# Mutating a minibinder against a bacterial cupin domain-containing protein

Target, a bacterial cupin domain-containing protein (possibly a single domain of it): MRFVHHPAATVTGPLQPKGQRPGADSGDPQISSVAFDAPDDVRVGVWQCEPGGWPVRNRPDTETCYILSGRATITDAATGDRYEVVAGDVIVQPKGWSGRWDVTETVRKVYSIGVPAADG

Starting minibinder: DRRRRIKEALNRAYKIVERSGAPRPSPAVREAARRIFREVGVDDLAELRDELDPDEYEVAAYLLPVLQ

Predicted complex (target, then binder):
């Protein structure tokens, strides 16, 4: 696969319901998403989540995302630092990271996730 | 439909592991969670990346090593 283009309407438009975020321990965070066609070394798409919270435990990959709308508090497990995430923010959740998300206003984001090498 | 069963299995197994409260679940807790994965035929994390959304894959990647 070479150059790929996903127009703005696919980013801001309808998403597929996916049910509750796995591992949710607060609220009822409902996920909607669409996966974009992309090279095989990355996963790219749009994700939306209604209010609720869940832990993130030892991420298997690095996710970079841009927040289109909404609000969440992200807590880093190692430091206890809390980050208020809002529209316009870029965040990076690195491979190995642990923490939690607490969504307080429905979040929509564009994400790019690196795919680890097969021999890793 | 298989994908739905895998999602349900992940959530059930995660809750069993997390409710144990230990950093390393007991053999009985691990076996209970492994049985859930066997029922849906999951044994290789790499194969799951194409079948699971990123959120589900994150949970699976956490659980599979813990159950070994």

All structures and effects on binding described here are computed predictions, not measurements.

## Design 1: D53→N and Y57→E

With D53→N and Y57→E, predicted binding is essentially unchanged. Binder D53, in the loop before helix 4, forms a salt bridge with target K18 that neutral asparagine cannot keep. E57 trades the tyrosine's packing on target P60 for a salt bridge with target R43, but lies near the like-charged target D61. Gains and losses may cancel, and the starting sequence remains the reference.

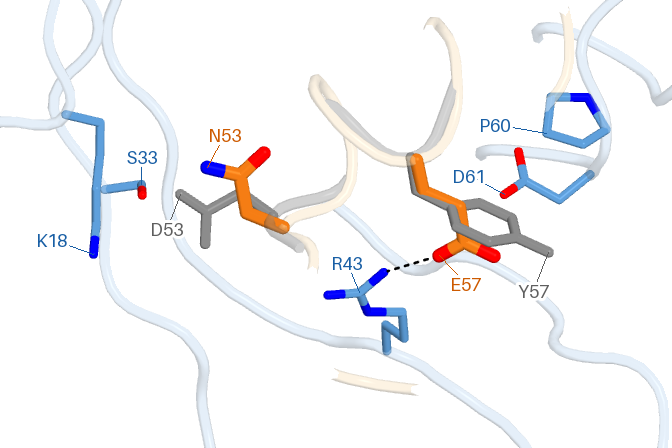
D53→N and Y57→E near target K18, R43, P60 and D61, with old side chains gray, new ones orange and target residues blue. Here and below, any dashes link polar atoms that lie close in one sampled model; the discussion ignores those that don't recur across predictions.

## Design 2: A46→D and Y62→H

The modelled interface deteriorates with A46→D and Y62→H. Binder position 46, in helix 3, has no stable contact either way, and H62 rests against target R57 as the tyrosine did. However, binder Y14 and E18 lose their hydrogen bond and salt bridge to that arginine, which may explain the decline. Neither mutation is kept.

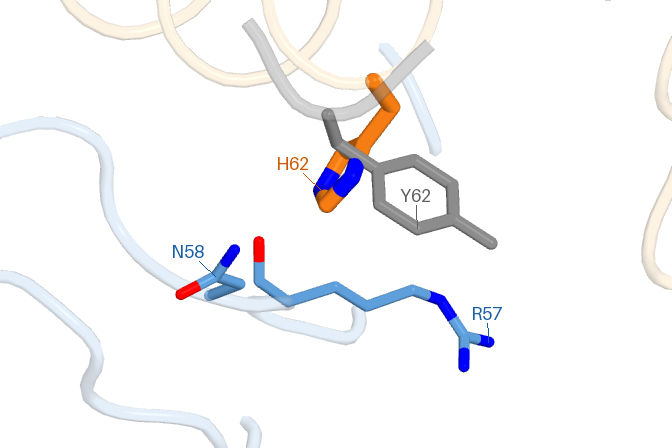
Y62→H beside target R57 and N58.

## Design 3: K7→Y and L10→I

K7→Y and L10→I, both in helix 1, leave computed binding about level. Binder K7 only grazes target K18, whereas the tyrosine hydrogen-bonds to the backbone of target Q20. Position 10 makes no lasting contact. The new bond brings no evident benefit, and the reference stands.

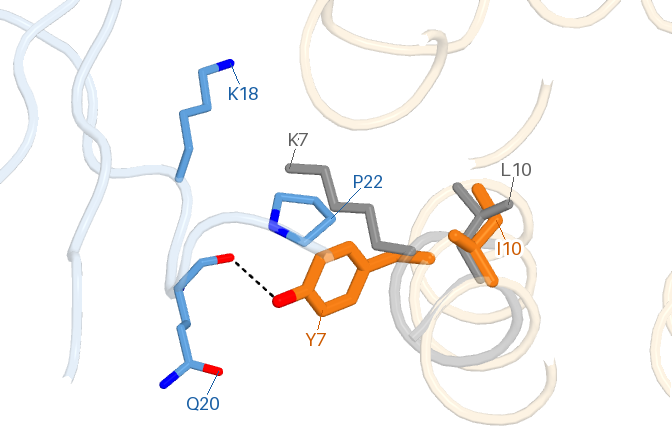
K7→Y and L10→I with target K18, Q20 and P22.

## Design 4: Y14→F and A33→V

Combining Y14→F with A33→V is expected to enhance affinity. Binder Y14 lies against target G23 and hydrogen-bonds to target R57. Without the hydroxyl, the ring packs more broadly, on target G23, P55 and R57, suggesting that this patch suits a nonpolar aromatic face. V33, in helix 2, stays off the interface but could contribute through the fold. This design becomes the reference.

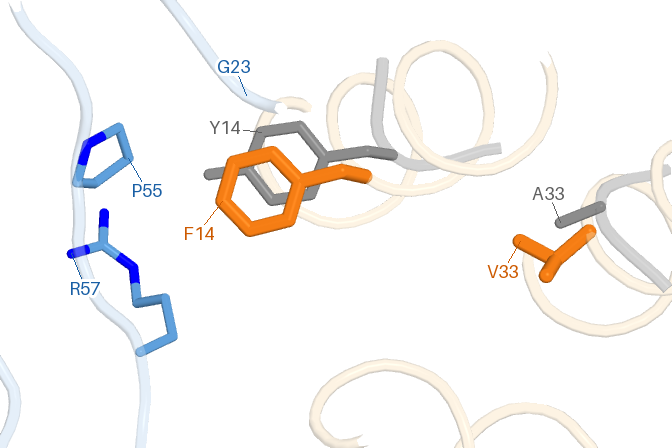
Y14→F and A33→V, shown with target G23, P55 and R57.

## Design 5: L52→F and E58→D

Computed binding goes down sharply with L52→F and E58→D. Binder E58, in helix 4, bridges target R21 and R59 while packing against target V56 and P60. Aspartate, one methylene shorter, retains only the R21 salt bridge. In the binder's loop, F52 also loses the leucine's backbone hydrogen bond with target R43. Either loss could be responsible, and both mutations are discarded.

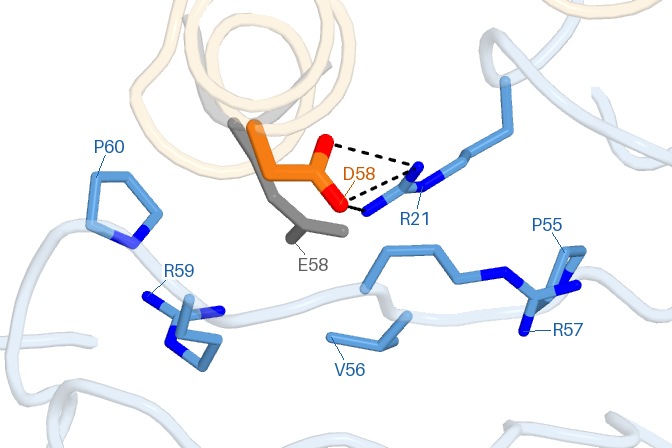
E58→D among target R21, V56, R59 and P60.

## Design 6: K15→L and E58→L

After K15→L and E58→L, the modelled interaction gets much weaker. Binder position 15 just brushes target A24 in both versions. L58 packs against target R59 and P60 but cannot form either salt bridge, so nonpolar contact seems a poor substitute for charge between these arginines. The reference is retained.

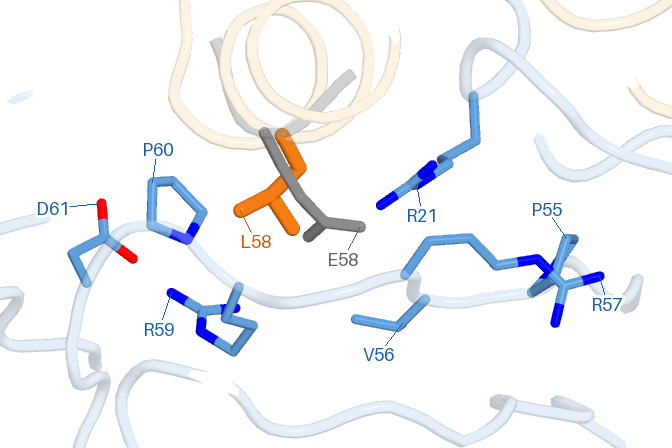
E58→L near target R21, R59 and P60.

## Design 7: E18→R and E58→D

E18→R with E58→D is expected to reduce affinity greatly. Reversing the charge at binder position 18, in helix 1, removes its salt bridge to target R57, and binder F14 loses its hold on that arginine too. D58 reaches both target R21 and R59 this time, but again lacks the packing on target V56 and P60. Side-chain length may therefore matter alongside charge. The pair is dropped.

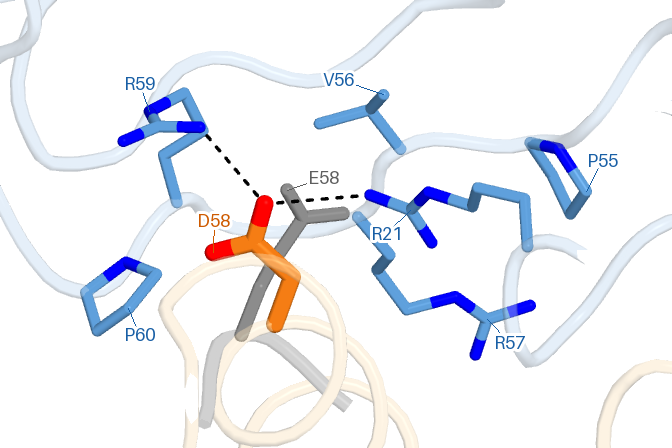
E58→D with target R21, V56, R57, R59 and P60.

## Design 8: F14→N and E58→Y

Predicted binding is greatly reduced by F14→N and E58→Y. The complex cannot be modelled with confidence, so the new contacts are unknown. Removing both the ring that covers target G23, P55 and R57 and the acid between target R21 and R59 plausibly costs the binder two anchors. The reference holds.

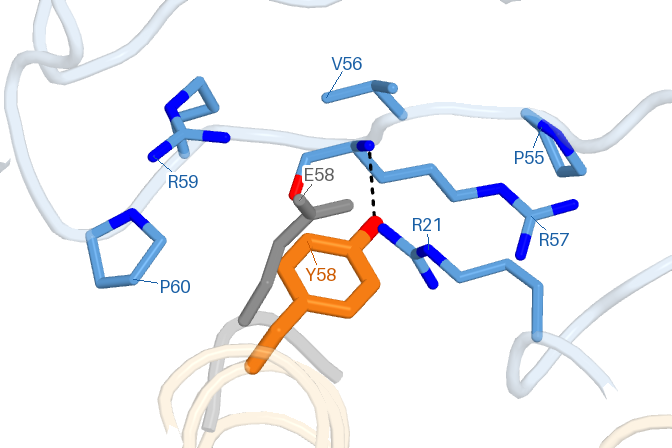
E58→Y, shown with target R21, R59 and P60.

## Design 9: F14→L and E18→R

With F14→L and E18→R, the modelled interface deteriorates severely. Binder L14 only skims target G23 and no longer covers target P55 or R57, while R18 finds no stable partner. Binder K7 also loses its hydrogen bonds to the target backbone. Helix 1 appears to lose its grip without the ring and the acid, and neither mutation is adopted.

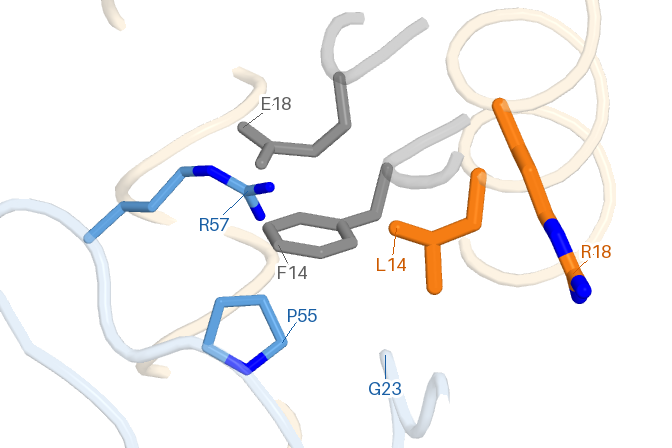
F14→L and E18→R near target G23, P55 and R57.

## Design 10: K7→H

On its own, K7→H makes computed binding go up. In the current reference, binder K7 hydrogen-bonds to the backbone of target K18 and Q20 and packs against target P22. Histidine keeps the Q20 and P22 contacts. Further along helix 1, binder N11 gains contacts with target Q20 and P22, and binder K15 hydrogen-bonds to target Q20. The compact ring may seat the helix better against this target loop. H7 joins the reference.

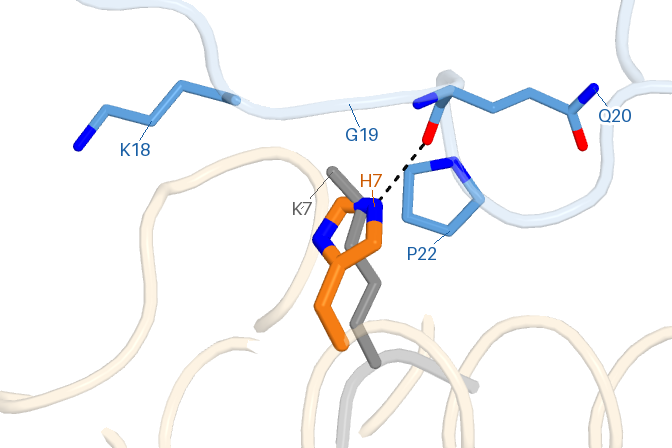
K7→H beside target K18, G19, Q20 and P22.

## Design 11: N11→D and L64→Q

The modelled interface improves with N11→D and L64→Q. Binder D11 keeps the asparagine's hydrogen bond to the backbone of target G23 but gives up the contacts with target Q20 and P22. Binder K15 and V59 also lose contacts, and position 64, in helix 4, stays clear of the target. The contacts do not explain the gain, although added negative charge might suit this arginine-rich site. Both mutations pass into the new reference.

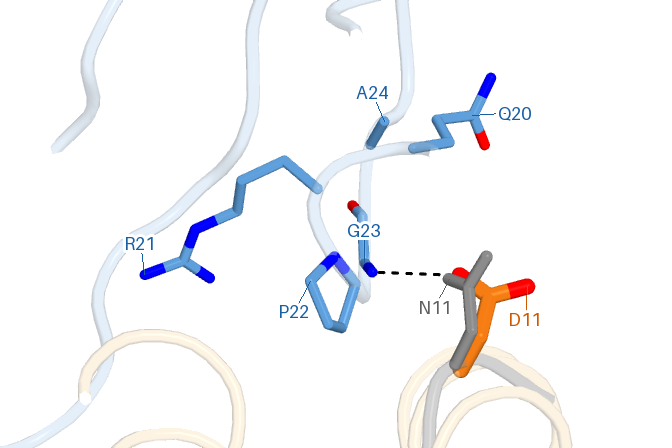
N11→D along the target loop from Q20 to A24.

## Design 12: I6→L and E8→R

I6→L and E8→R leave predicted binding about the same. Neither of these helix 1 positions touches the target consistently, before or after, which probably explains why even a charge reversal is tolerated. The reference stays.

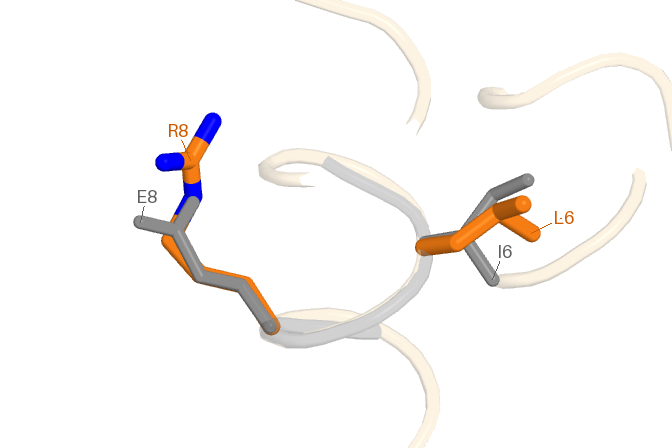
I6→L and E8→R, with no target residue close enough to draw.

## Design 13: E56→R and Y62→F

The modelled interaction holds roughly steady with E56→R and Y62→F. Binder E56 hardly reaches target P22, whereas arginine packs on it and hydrogen-bonds to the backbone of target K18 and Q20. Binder H7 loses its Q20 and P22 contacts, so one residue seems simply to replace another. F62 still leans on target R57, suggesting the hydroxyl is dispensable. Neither mutation is carried forward.

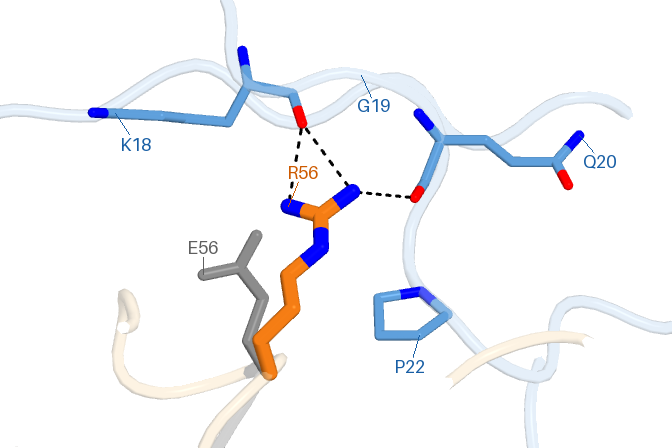
E56→R near target K18, Q20 and P22.

## Design 14: L10→I

Computed binding is virtually unchanged by L10→I alone. Binder L10 has no regular target partner, and its isomer makes only glancing contact with target P22. This conservative swap seems too peripheral to matter, and the reference keeps leucine.

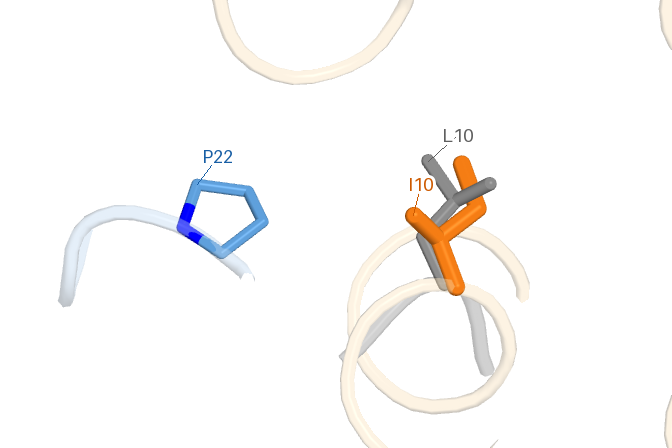
L10→I beside target P22.

## Design 15: R49→K and E58→R

R49→K and E58→R make the modelled interaction far weaker. Binder R49, in helix 3, forms a salt bridge with target D61, packs on target V115 and makes a backbone hydrogen bond with target R43. Lysine keeps none of these despite having the same charge. R58 finds a salt bridge with target E63 but probably suffers repulsion from target R21 and R59. Both mutations are set aside.

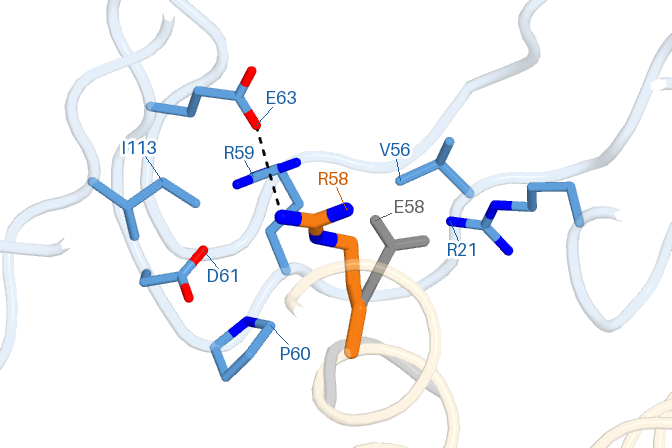
E58→R among target R21, R59, P60 and E63.

## Design 16: K15→R and Y62→R

Computed binding goes down steeply with K15→R and Y62→R. Binder R15 keeps the lysine's hydrogen bond to the backbone of target A24 and exchanges packing on target G23 for a hydrogen bond to target Q20. R62 still lies against target R57. These contacts hardly explain so large a drop, though replacing an aromatic ring with a positive charge beside that arginine may be unfavorable. The reference is unchanged.

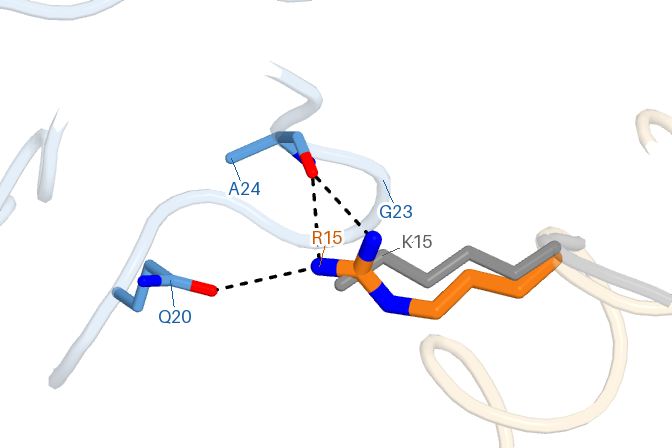
K15→R near target Q20, G23 and A24.

## Design 17: L52→R

The single mutation L52→R is expected to reduce affinity substantially. Binder position 52 loses its backbone hydrogen bond with target R43 and bonds to the backbone of target F36 instead. Binder D53 stops packing on target K18, and binder P54 on target R43 and I113. Leucine probably helps position this loop, which would also fit the lost R43 bond with phenylalanine. L52 is retained.

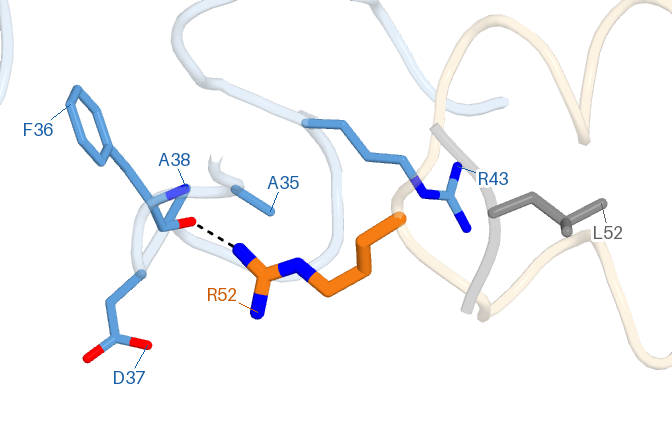
L52→R near target F36 and R43, with the old binder laid onto the new pose.

## Design 18: A61→P

With A61→P, the modelled interface deteriorates markedly. Proline still contacts target P60, as binder A61 does, but binder D55 loses its packing and salt bridge with target R21 and approaches the like-charged target E63. Lacking a backbone NH, proline may distort helix 4 and displace its other contacts. The reference keeps alanine.

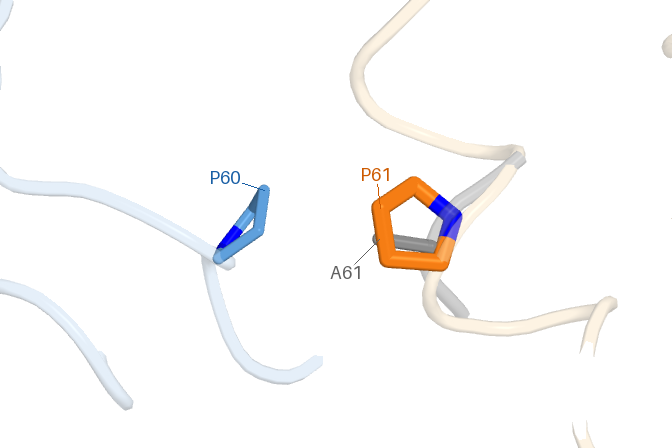
A61→P against target P60.

## Design 19: A22→E and V66→L

Predicted binding is about unchanged with A22→E and V66→L. Binder positions 22, in a loop, and 66, in helix 4, have no persistent target contacts in either form. Added charge or bulk seems to matter little there, and the reference stands.

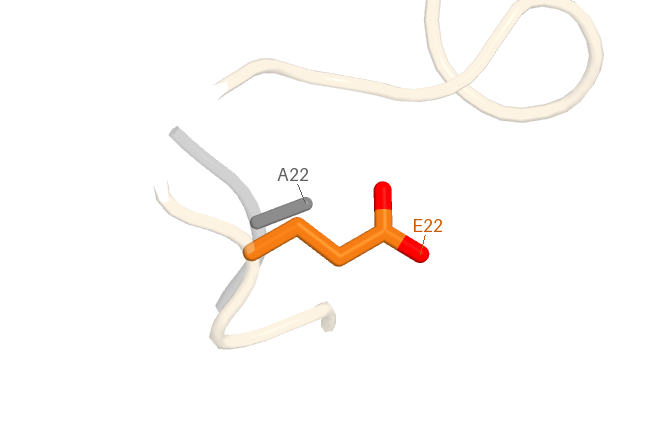
A22→E, with no target residue near enough to draw.

## The resulting binder

Design 11 is the best overall, carrying K7→H, N11→D, Y14→F, A33→V and L64→Q. Its interface is confidently modelled, and its predicted binding is greatly improved over the start.

Its sequence: DRRRRIHEALDRAFKIVERSGAPRPSPAVREAVRRIFREVGVDDLAELRDELDPDEYEVAAYLQPVLQ

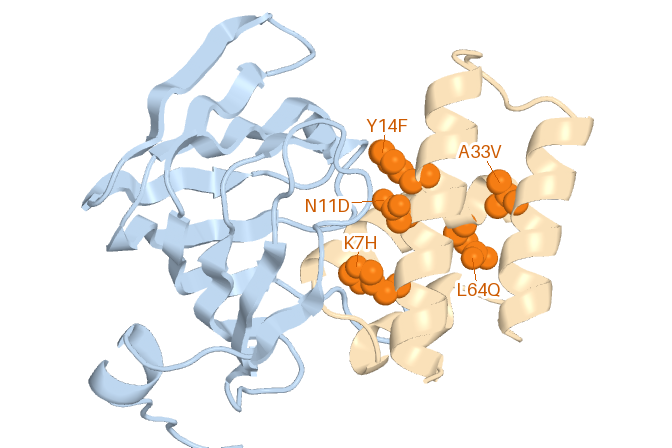
The whole final complex, with the target pale blue, the binder pale orange and side chains that differ from the start as orange spheres.

## What this target wants from a binder

The predictions favor acids facing the target's basic residues, backed by close packing. Binder E58 appears central, with the charge and length to pair with target R21 and R59 while lying against target V56 and P60. Every design replacing it has much weaker predicted binding, though each also carries another mutation. Binder E18 and D55 pair with target R57 and R21, while D53's bridge to target K18 seems more expendable.

On helix 1, the models favor histidine at 7 and, with less certain individual credit, aspartate at 11 and phenylalanine at 14, all along the target's Q20–G23 loop. Elsewhere in the binder, they favor keeping R49 opposite target D61, L52 and P54 by target R43, a helix-compatible alanine at 61, and tyrosine or phenylalanine at 62 against target R57.

The predictions argue against positive charge at binder positions 18, 58 and 62, losing the ring at 14, arginine or phenylalanine at 52, and proline at 61. Extra hydrogen bonds alone do not reliably improve computed binding.